Scientist: The target is alligator protein S100-A16-like, possibly one domain of it: MSQVDTELEKGLLAILCTFHKYAQGKMGDLHQAAFQSLLRSELCHLLTDTEQQETVRMVFINYDADRNQNISFDEYVNLIAYILRKLCVKHGN
The starting antibody Fv, numbered sequentially along its heavy (H:) and light (L:) chains, is: VH: QVQLLQSGAELVRPGASVTLSCKASGYTFTDHNMHWVKQTPVRGLDWIGAFLPQSDDTASNQKVKGRAILTADKSSSTAYMELRSLTSEDSAVYYCTRNYGKKGFGVWGTGTTVTVSS VL: DVLMTQTPLSLPVSLGGQASISCRSSQSLLEFNFFTRREWYLQKPGQSPKLLIYKVSNRASGVPDRFSGSGSGTDFTLKISRVETEDLGVYYCFQILGTQGTFGGGTKLEIK

The predicted pose of the binder on its target:
Amino acid sequence: MSQVDTELEKGLLAILCTFHKYAQGKMGDLHQAAFQSLLRSELCHLLTDTEQQETVRMVFINYDADRNQNISFDEYVNLIAYILRKLCVKHGN
Amino acid sequence: QVQLLQSGAELVRPGASVTLSCKASGYTFTDHNMHWVKQTPVRGLDWIGAFLPQSDDTASNQKVKGRAILTADKSSSTAYMELRSLTSEDSAVYYCTRNYGKKGFGVWGTGTTVTVSS
Amino acid sequence: DVLMTQTPLSLPVSLGGQASISCRSSQSLLEFNFFTRREWYLQKPGQSPKLLIYKVSNRASGVPDRFSGSGSGTDFTLKISRVETEDLGVYYCFQILGTQGTFGGGTKLEIK
């Protein structure tokens, strides 16, 4: 019987793999359109359309929409942490 | 050379509206966010808001939300700020400034003076 | 509510001396401060503002190394070693936190 990842390990790998699924090109960064697609496709049940729009605004007011200067992996990890904190609040924790 | 050419001085009455323009040149207009900043001698610099050209979205200071309308004409590379319901507290110099990636506001317009006469 | 407290309001210094200017944002935003920007600007009389420091500690192009920025959390500081006459003017800190930009109230750097 092969070892299977724990639920936490599965979650961390899913976060990592999702970033790479949407981060195209040689630089490995998320362009704005790819980031919006990630939110719409991967977080559509956790974020309403308004929350998705607010998230995009929050990210890209700080950075330009320059196609070569988008969301890095580190910035994506910060977003994941922000979403986890919002989920904690929604569940009354 | 990157330049932001702002419209000329405005003298307006209280209660009226004014539209300020900022014509950008020397770069691709839709590659960079455009911000607006107010300056008075008493309060110094106050951030008004930003126009995000890739999404046509805006963000603005909560104190001016609903009175400051940020728009652009991408075909002419021109950003606009409409200020409505003017009072004497709106008398100020207004700057447009271009955001540059993650490096902040490196290019500023020369400012437009708005005078709201009582 | 985001408040930006910049101190001091006026800073007299001797030529060749050191200057230190501090900014603090309100603590109500500490827990939500990812995707933030922290910058310093100088405005000389009759001119538009000029960027000095971005991302807390990075000098903009052409800014001498006597300017340094530091900070973390809610606090950030601009230091100027060996103040020169060209450094005189009003300094502003700036941040974007969430979707809100905020300038500090300004610090006028003057010769004693």

Colleague: All structures and binding outcomes here are computed, not measured.

Scientist: H:Asp57 forms a salt bridge with target Arg57, L:Glu31 grazes Arg85, and L:Thr99 rests on Arg57 and Met58. Is predicted binding impaired by H:Asp57→Pro, L:Glu31→Arg and L:Thr99→Asn together?

Colleague: Yes, impaired, so the start remains our reference. No reliable pose emerges. Removing acids near target arginines may hurt, but the swaps can't be separated.

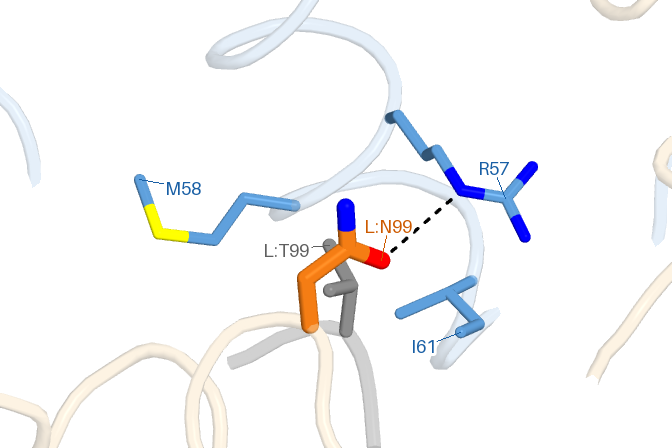
L:Thr99→Asn beside target Arg57, Met58 and Ile61, with the old side chain gray, the new one orange and target residues blue. Each close-up shows one of several predicted models, with close polar atoms joined by dashes; the text follows the consensus of the predictions, so the two can differ.

Scientist: Does L:Thr99→Ile alone, at that same contact, make a weaker predicted binder?

Colleague: No, binding is essentially unchanged, and the reference stays. Isoleucine covers the same target residues, so extra hydrophobicity apparently adds little.

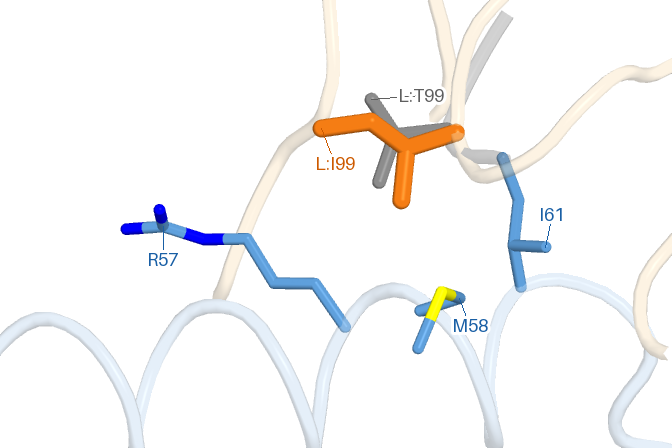
L:Thr99→Ile beside target Arg57, Met58 and Ile61.

Scientist: H:Asp56 has no steady contact, while H:Asn99 hydrogen-bonds to target Asp64. I'm curious whether H:Asp56→Gly, H:Asn99→Asp and L:Thr99→Asp leave the target more firmly bound in the model.

Colleague: Yes, far more firmly; this becomes the reference. L:Asp99 forms a salt bridge with target Arg57. The pose shifts, trading hydrogen bonds to target Asp64 for ones to Gln69. Charge pairing and the new fit plausibly help, though no swap earns individual credit.

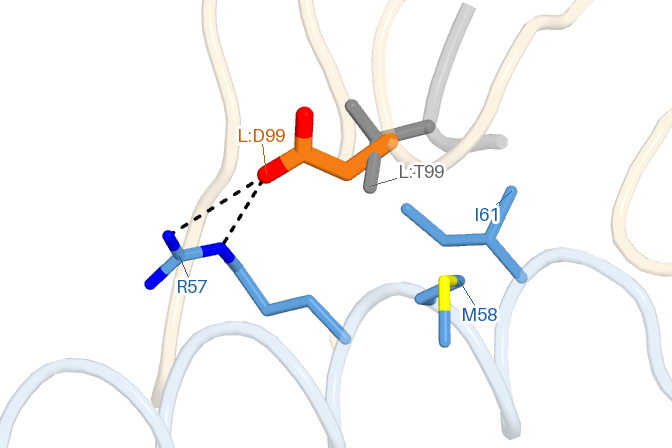
L:Thr99→Asp beside target Arg57, Met58 and Ile61.

Scientist: H:Gln54 now hydrogen-bonds to target Gln32, H:Asp57 pairs with Arg57, and H:Tyr100 lies against Ala65. Do H:Gln54→Glu, H:Asp57→Leu and H:Tyr100→Glu make the predicted association less stable?

Colleague: No, more stable, and all three carry forward. In CDR-H2, H:Leu57 spreads over target Gln53, Val56 and Arg57, H:Glu54 meets Gln32 and Gln69, and H:Ser55 bonds to Gln32. H:Glu100 makes little contact. Broader packing may outweigh the lost salt bridge.

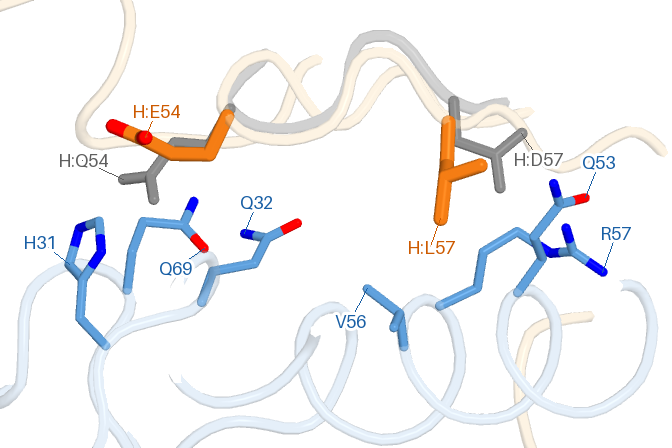
H:Asp57→Leu and H:Gln54→Glu with target His31, Gln32, Gln53, Val56, Arg57 and Gln69.

Scientist: H:Ala50 just brushes target Ile61. Is it correct that H:Ala50→Val outperforms the reference in predicted binding?

Colleague: Incorrect; it underperforms badly. Valine packs against Ile61, but H:Leu52 loses that contact, and L:Phe35 loses target Tyr82. The branched side chain probably crowds its neighbors.

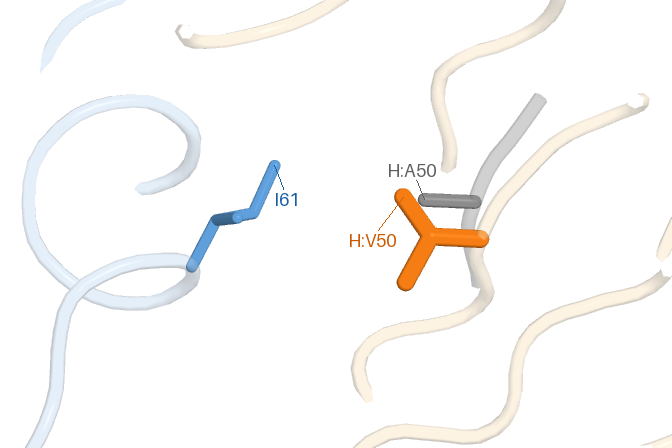
H:Ala50→Val beside target Ile61.

Scientist: H:Ala59 and H:Gly101 lightly touch target Ile61, while L:Phe35 nestles among Met58, Val59, Asn62, Asn78, Leu79 and Tyr82. Is modelled binding impaired by H:Ala59→Ser, H:Gly101→Ser and L:Phe35→Val?

Colleague: Yes, severely, with no trustworthy pose. Valine would probably underfill the ring's largely hydrophobic pocket, although either serine could also contribute.

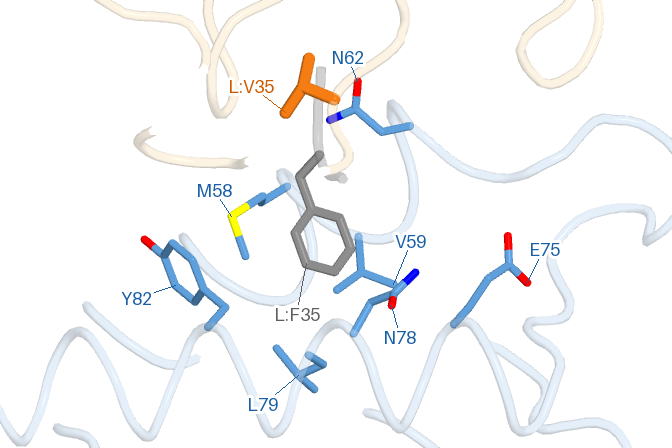
L:Phe35→Val, laid onto the earlier pose, among target Met58, Val59, Asn62, Glu75, Asn78, Leu79 and Tyr82.

Scientist: H:Leu57 and L:Asp99 both contact target Arg57, and L:Asn33 skims Ala81 and Arg85. Do H:Leu57→Asp, L:Asn33→Tyr and L:Asp99→Pro make a weaker predicted binder?

Colleague: Yes, much weaker, and the pose is uncertain. Giving up both leucine's packing and the light chain's salt bridge is a plausible cause.

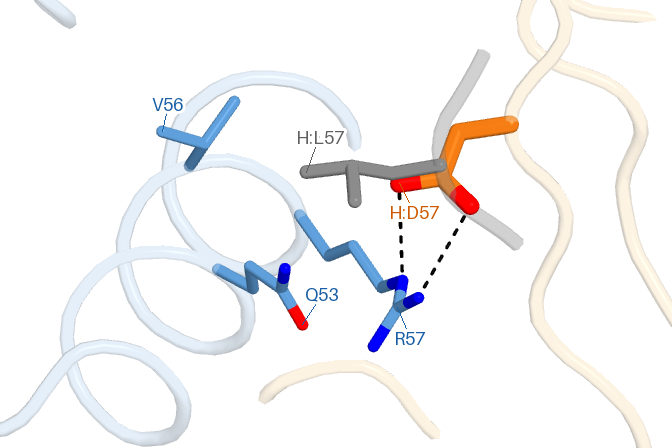
H:Leu57→Asp with target Gln53, Val56 and Arg57.

Scientist: H:Asn33 hydrogen-bonds to target Gln69 and the Phe60 backbone. Does H:Asn33→Tyr, with L:Asn33→Asp and L:Asp99→Thr at the light-chain sites just discussed, hold the target more firmly in the model?

Colleague: No, far less firmly. L:Asp33 gains a salt bridge to target Arg85, and L:Thr99 bonds to target Glu54 but cannot pair charges with Arg57. H:Tyr33 packs on Phe60 and Ile61 without asparagine's hydrogen bonds. The losses seem to dominate.

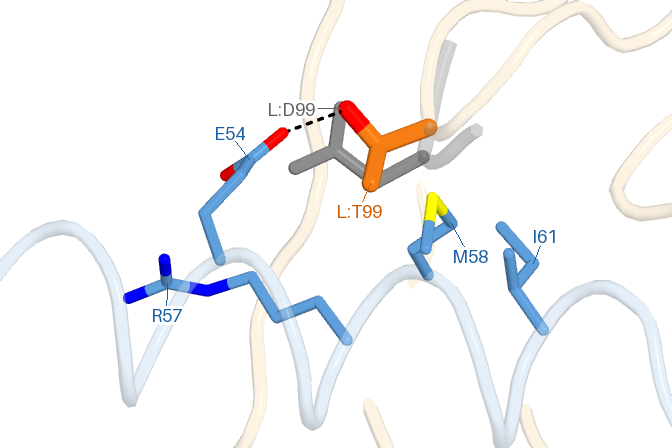
L:Asp99→Thr with target Glu54, Arg57, Met58 and Ile61.

Scientist: In CDR-H3, H:Gly101 sits close to target Ile61 and Tyr63. Does H:Gly101→Asn alone destabilize the predicted association?

Colleague: Yes, greatly. Asparagine bonds to target Gln69, but the pose moves and H:Lys102 loses its backbone bond with Tyr63. The loop may need glycine's small size or flexibility.

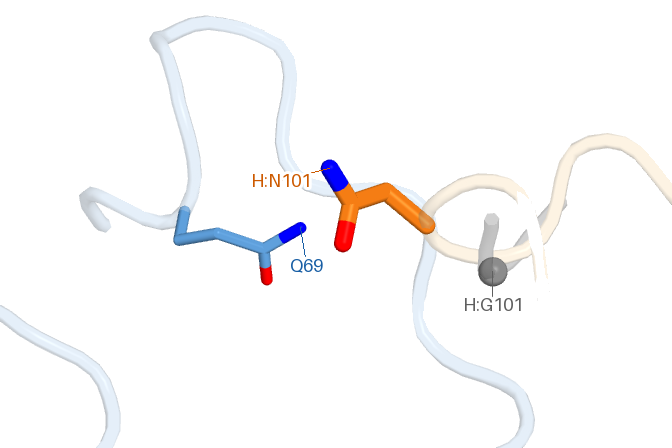
H:Gly101→Asn near target Gln69, with the old binder laid onto the new pose.

Scientist: L:Phe32, in CDR-L1, grazes target Met58, Tyr82 and Arg85. Is it correct that L:Phe32→Tyr is predicted to outperform the reference?

Colleague: Correct, and it becomes the reference. Tyrosine only brushes Met58 and Tyr82, so the contacts don't explain the gain.

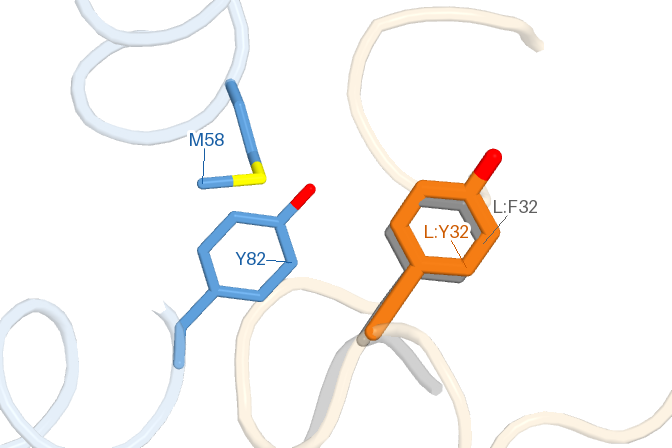
L:Phe32→Tyr beside target Met58 and Tyr82.

Scientist: Nearby, L:Phe34 rests on target Asn78, and L:Arg37 bonds to the Ile61 backbone and touches Asn62. Is predicted binding impaired by L:Phe34→Gly and L:Arg37→Lys, with the reversal L:Tyr32→Phe?

Colleague: Yes, severely. Lysine keeps arginine's contacts, but glycine hardly reaches Asn78. L:Leu30 loses its backbone bond to target Arg85, and L:Glu31 its salt bridge to Lys86, suggesting the loop sits differently.

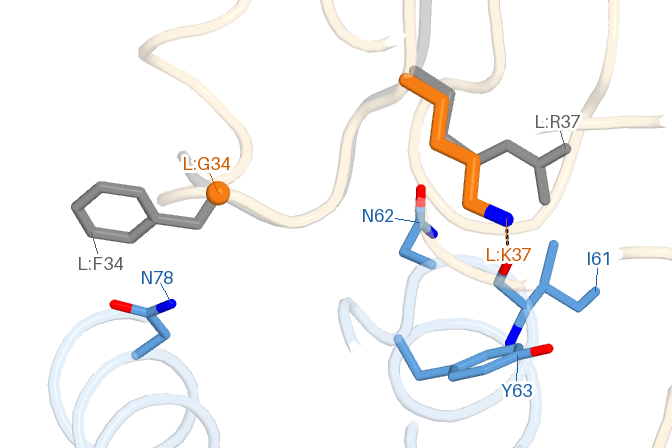
L:Arg37→Lys and L:Phe34→Gly with target Ile61, Asn62, Tyr63 and Asn78.

Scientist: Does H:Leu57→Asp by itself, where leucine covers target Gln53, Val56 and Arg57, make a weaker predicted binder?

Colleague: Yes, weaker. The salt bridge to Arg57 returns, but packing on Gln53 and Val56 goes. This isolated swap suggests that hydrophobic coverage is worth more here than charge pairing.

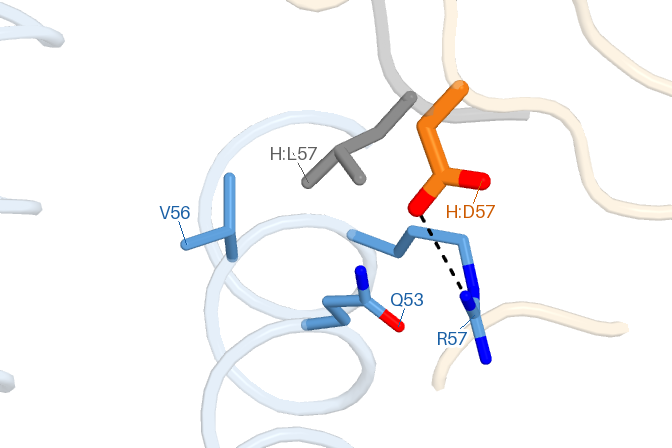
H:Leu57→Asp on its own, with target Gln53, Val56 and Arg57.

Scientist: Back at target Asn78, the L:Phe35 pocket and the Ile61 backbone, I'm curious whether L:Phe34→Leu, L:Phe35→Tyr and L:Arg37→Lys give a firmer predicted hold.

Colleague: No, a far looser one. Leucine keeps Asn78 and tyrosine bonds to the Leu79 backbone, but lysine loses Asn62, and the links to target Arg85 and Lys86 vanish again. Both trials with L:Lys37 share that loss, making it a suspect, though never tested alone.

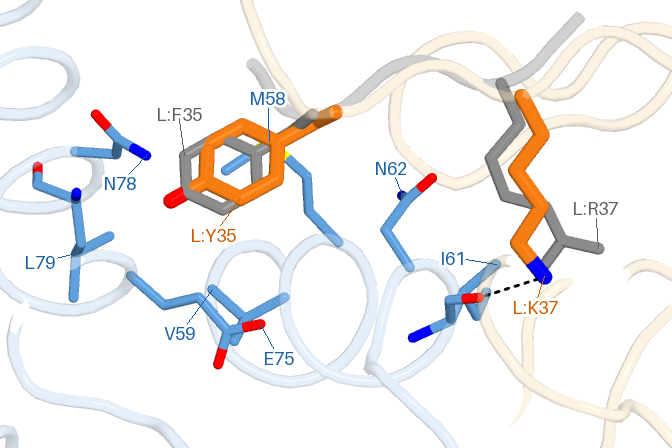
L:Phe35→Tyr and L:Arg37→Lys with target Met58, Val59, Ile61, Asn62, Glu75, Asn78 and Leu79.

Scientist: H:Asp31 contacts target Asn68, while H:Asp99 and H:Gly101 brush Ile61 and Ala65. Do H:Asp31→Leu, H:Asp99→Met and H:Gly101→Glu make the modelled association less stable?

Colleague: Yes, much less. Leucine packs on target Ala65 and Asp66, and methionine on Asn62 and Tyr63. However, H:Glu101 lands near target Asp64 and Asp66, probably adding repulsion where glycine already seemed preferred.

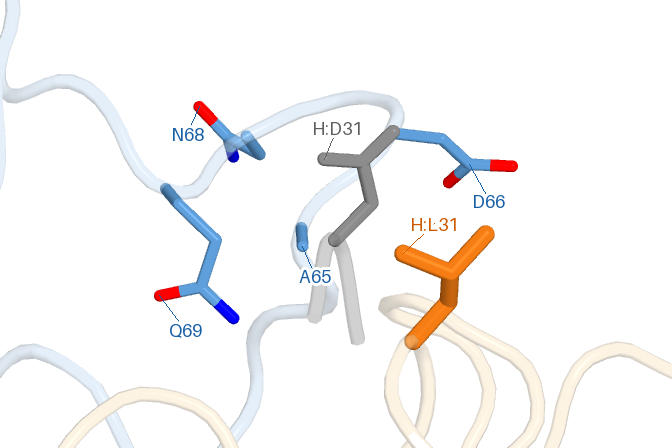
H:Asp31→Leu with target Ala65, Asp66, Asn68 and Gln69.

Scientist: H:Lys103 forms a salt bridge with target Asp66. Is it correct that H:Lys103→His, with H:Gly101→Ile and L:Tyr32→Phe at those lightly touching sites, outperforms the reference in the predictions?

Colleague: Incorrect; it falls far short. The new residues make only glancing contact, the salt bridge disappears, and H:Lys102 again loses its backbone bond with target Tyr63. Lost charge and a disturbed CDR-H3 may both matter.

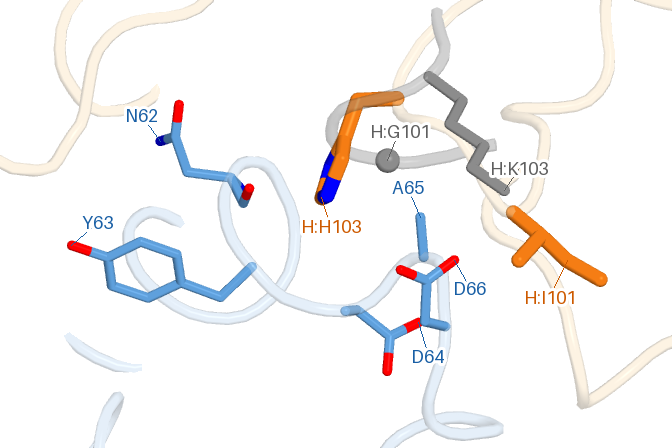
H:Gly101→Ile and H:Lys103→His near target Asn62, Tyr63, Asp64, Ala65 and Asp66, with the old binder laid onto the new pose.

Scientist: H:Asp31 meets target Asn68, H:Leu57 covers the Val56 patch, and L:Ile96 lies against Ile61. Is predicted binding impaired by H:Asp31→Pro, H:Leu57→Tyr and L:Ile96→Lys?

Colleague: Yes, severely, and no dependable pose appears. Placing a charge against hydrophobic Ile61 could be costly, but the cause is unresolved.

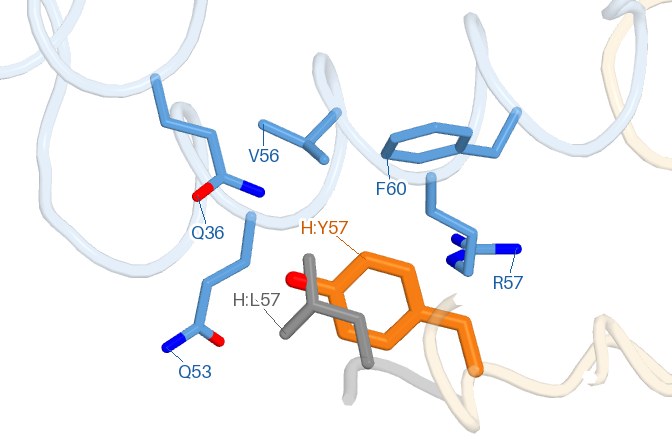
H:Leu57→Tyr with target Gln36, Gln53, Val56, Arg57 and Phe60.

Scientist: Which design comes out best?

Colleague: The reference carrying H:Gln54→Glu, H:Asp56→Gly, H:Asp57→Leu, H:Asn99→Asp, H:Tyr100→Glu, L:Phe32→Tyr and L:Thr99→Asp. It is predicted to bind far better than the start, with a confidently modelled interface.
Its sequence is: VH: QVQLLQSGAELVRPGASVTLSCKASGYTFTDHNMHWVKQTPVRGLDWIGAFLPESGLTASNQKVKGRAILTADKSSSTAYMELRSLTSEDSAVYYCTRDEGKKGFGVWGTGTTVTVSS VL: DVLMTQTPLSLPVSLGGQASISCRSSQSLLEYNFFTRREWYLQKPGQSPKLLIYKVSNRASGVPDRFSGSGSGTDFTLKISRVETEDLGVYYCFQILGDQGTFGGGTKLEIK

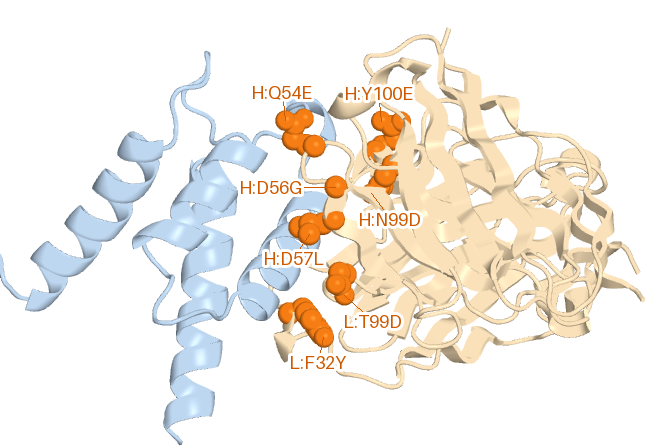
The whole final complex, with the target pale blue, the binder pale orange and side chains that differ from the start as orange spheres.

Scientist: So what does this target want from a binder?

Colleague: The predictions favor a hydrophobic core: phenylalanine at L:35 between target Met58, Val59, Leu79 and Tyr82, with H:Leu52 and L:Ile96 against Ile61, and leucine at H:57 over Val56. Around it, the best model pairs L:Asp99 with target Arg57, L:Glu31 with Lys86 and H:Lys103 with Asp66, while H:Asn33 and L:Arg37 hydrogen-bond to the target's backbone. Most of these roles are inferred from contacts and combined swaps.

Single swaps give the clearest preferences: leucine over aspartate at H:57, tyrosine over phenylalanine at L:32, and the small H:Ala50 and H:Gly101. The predictions argue against enlarging those last two and, less certainly, against lysine at L:37 or an acid at H:101, near target Asp64 and Asp66.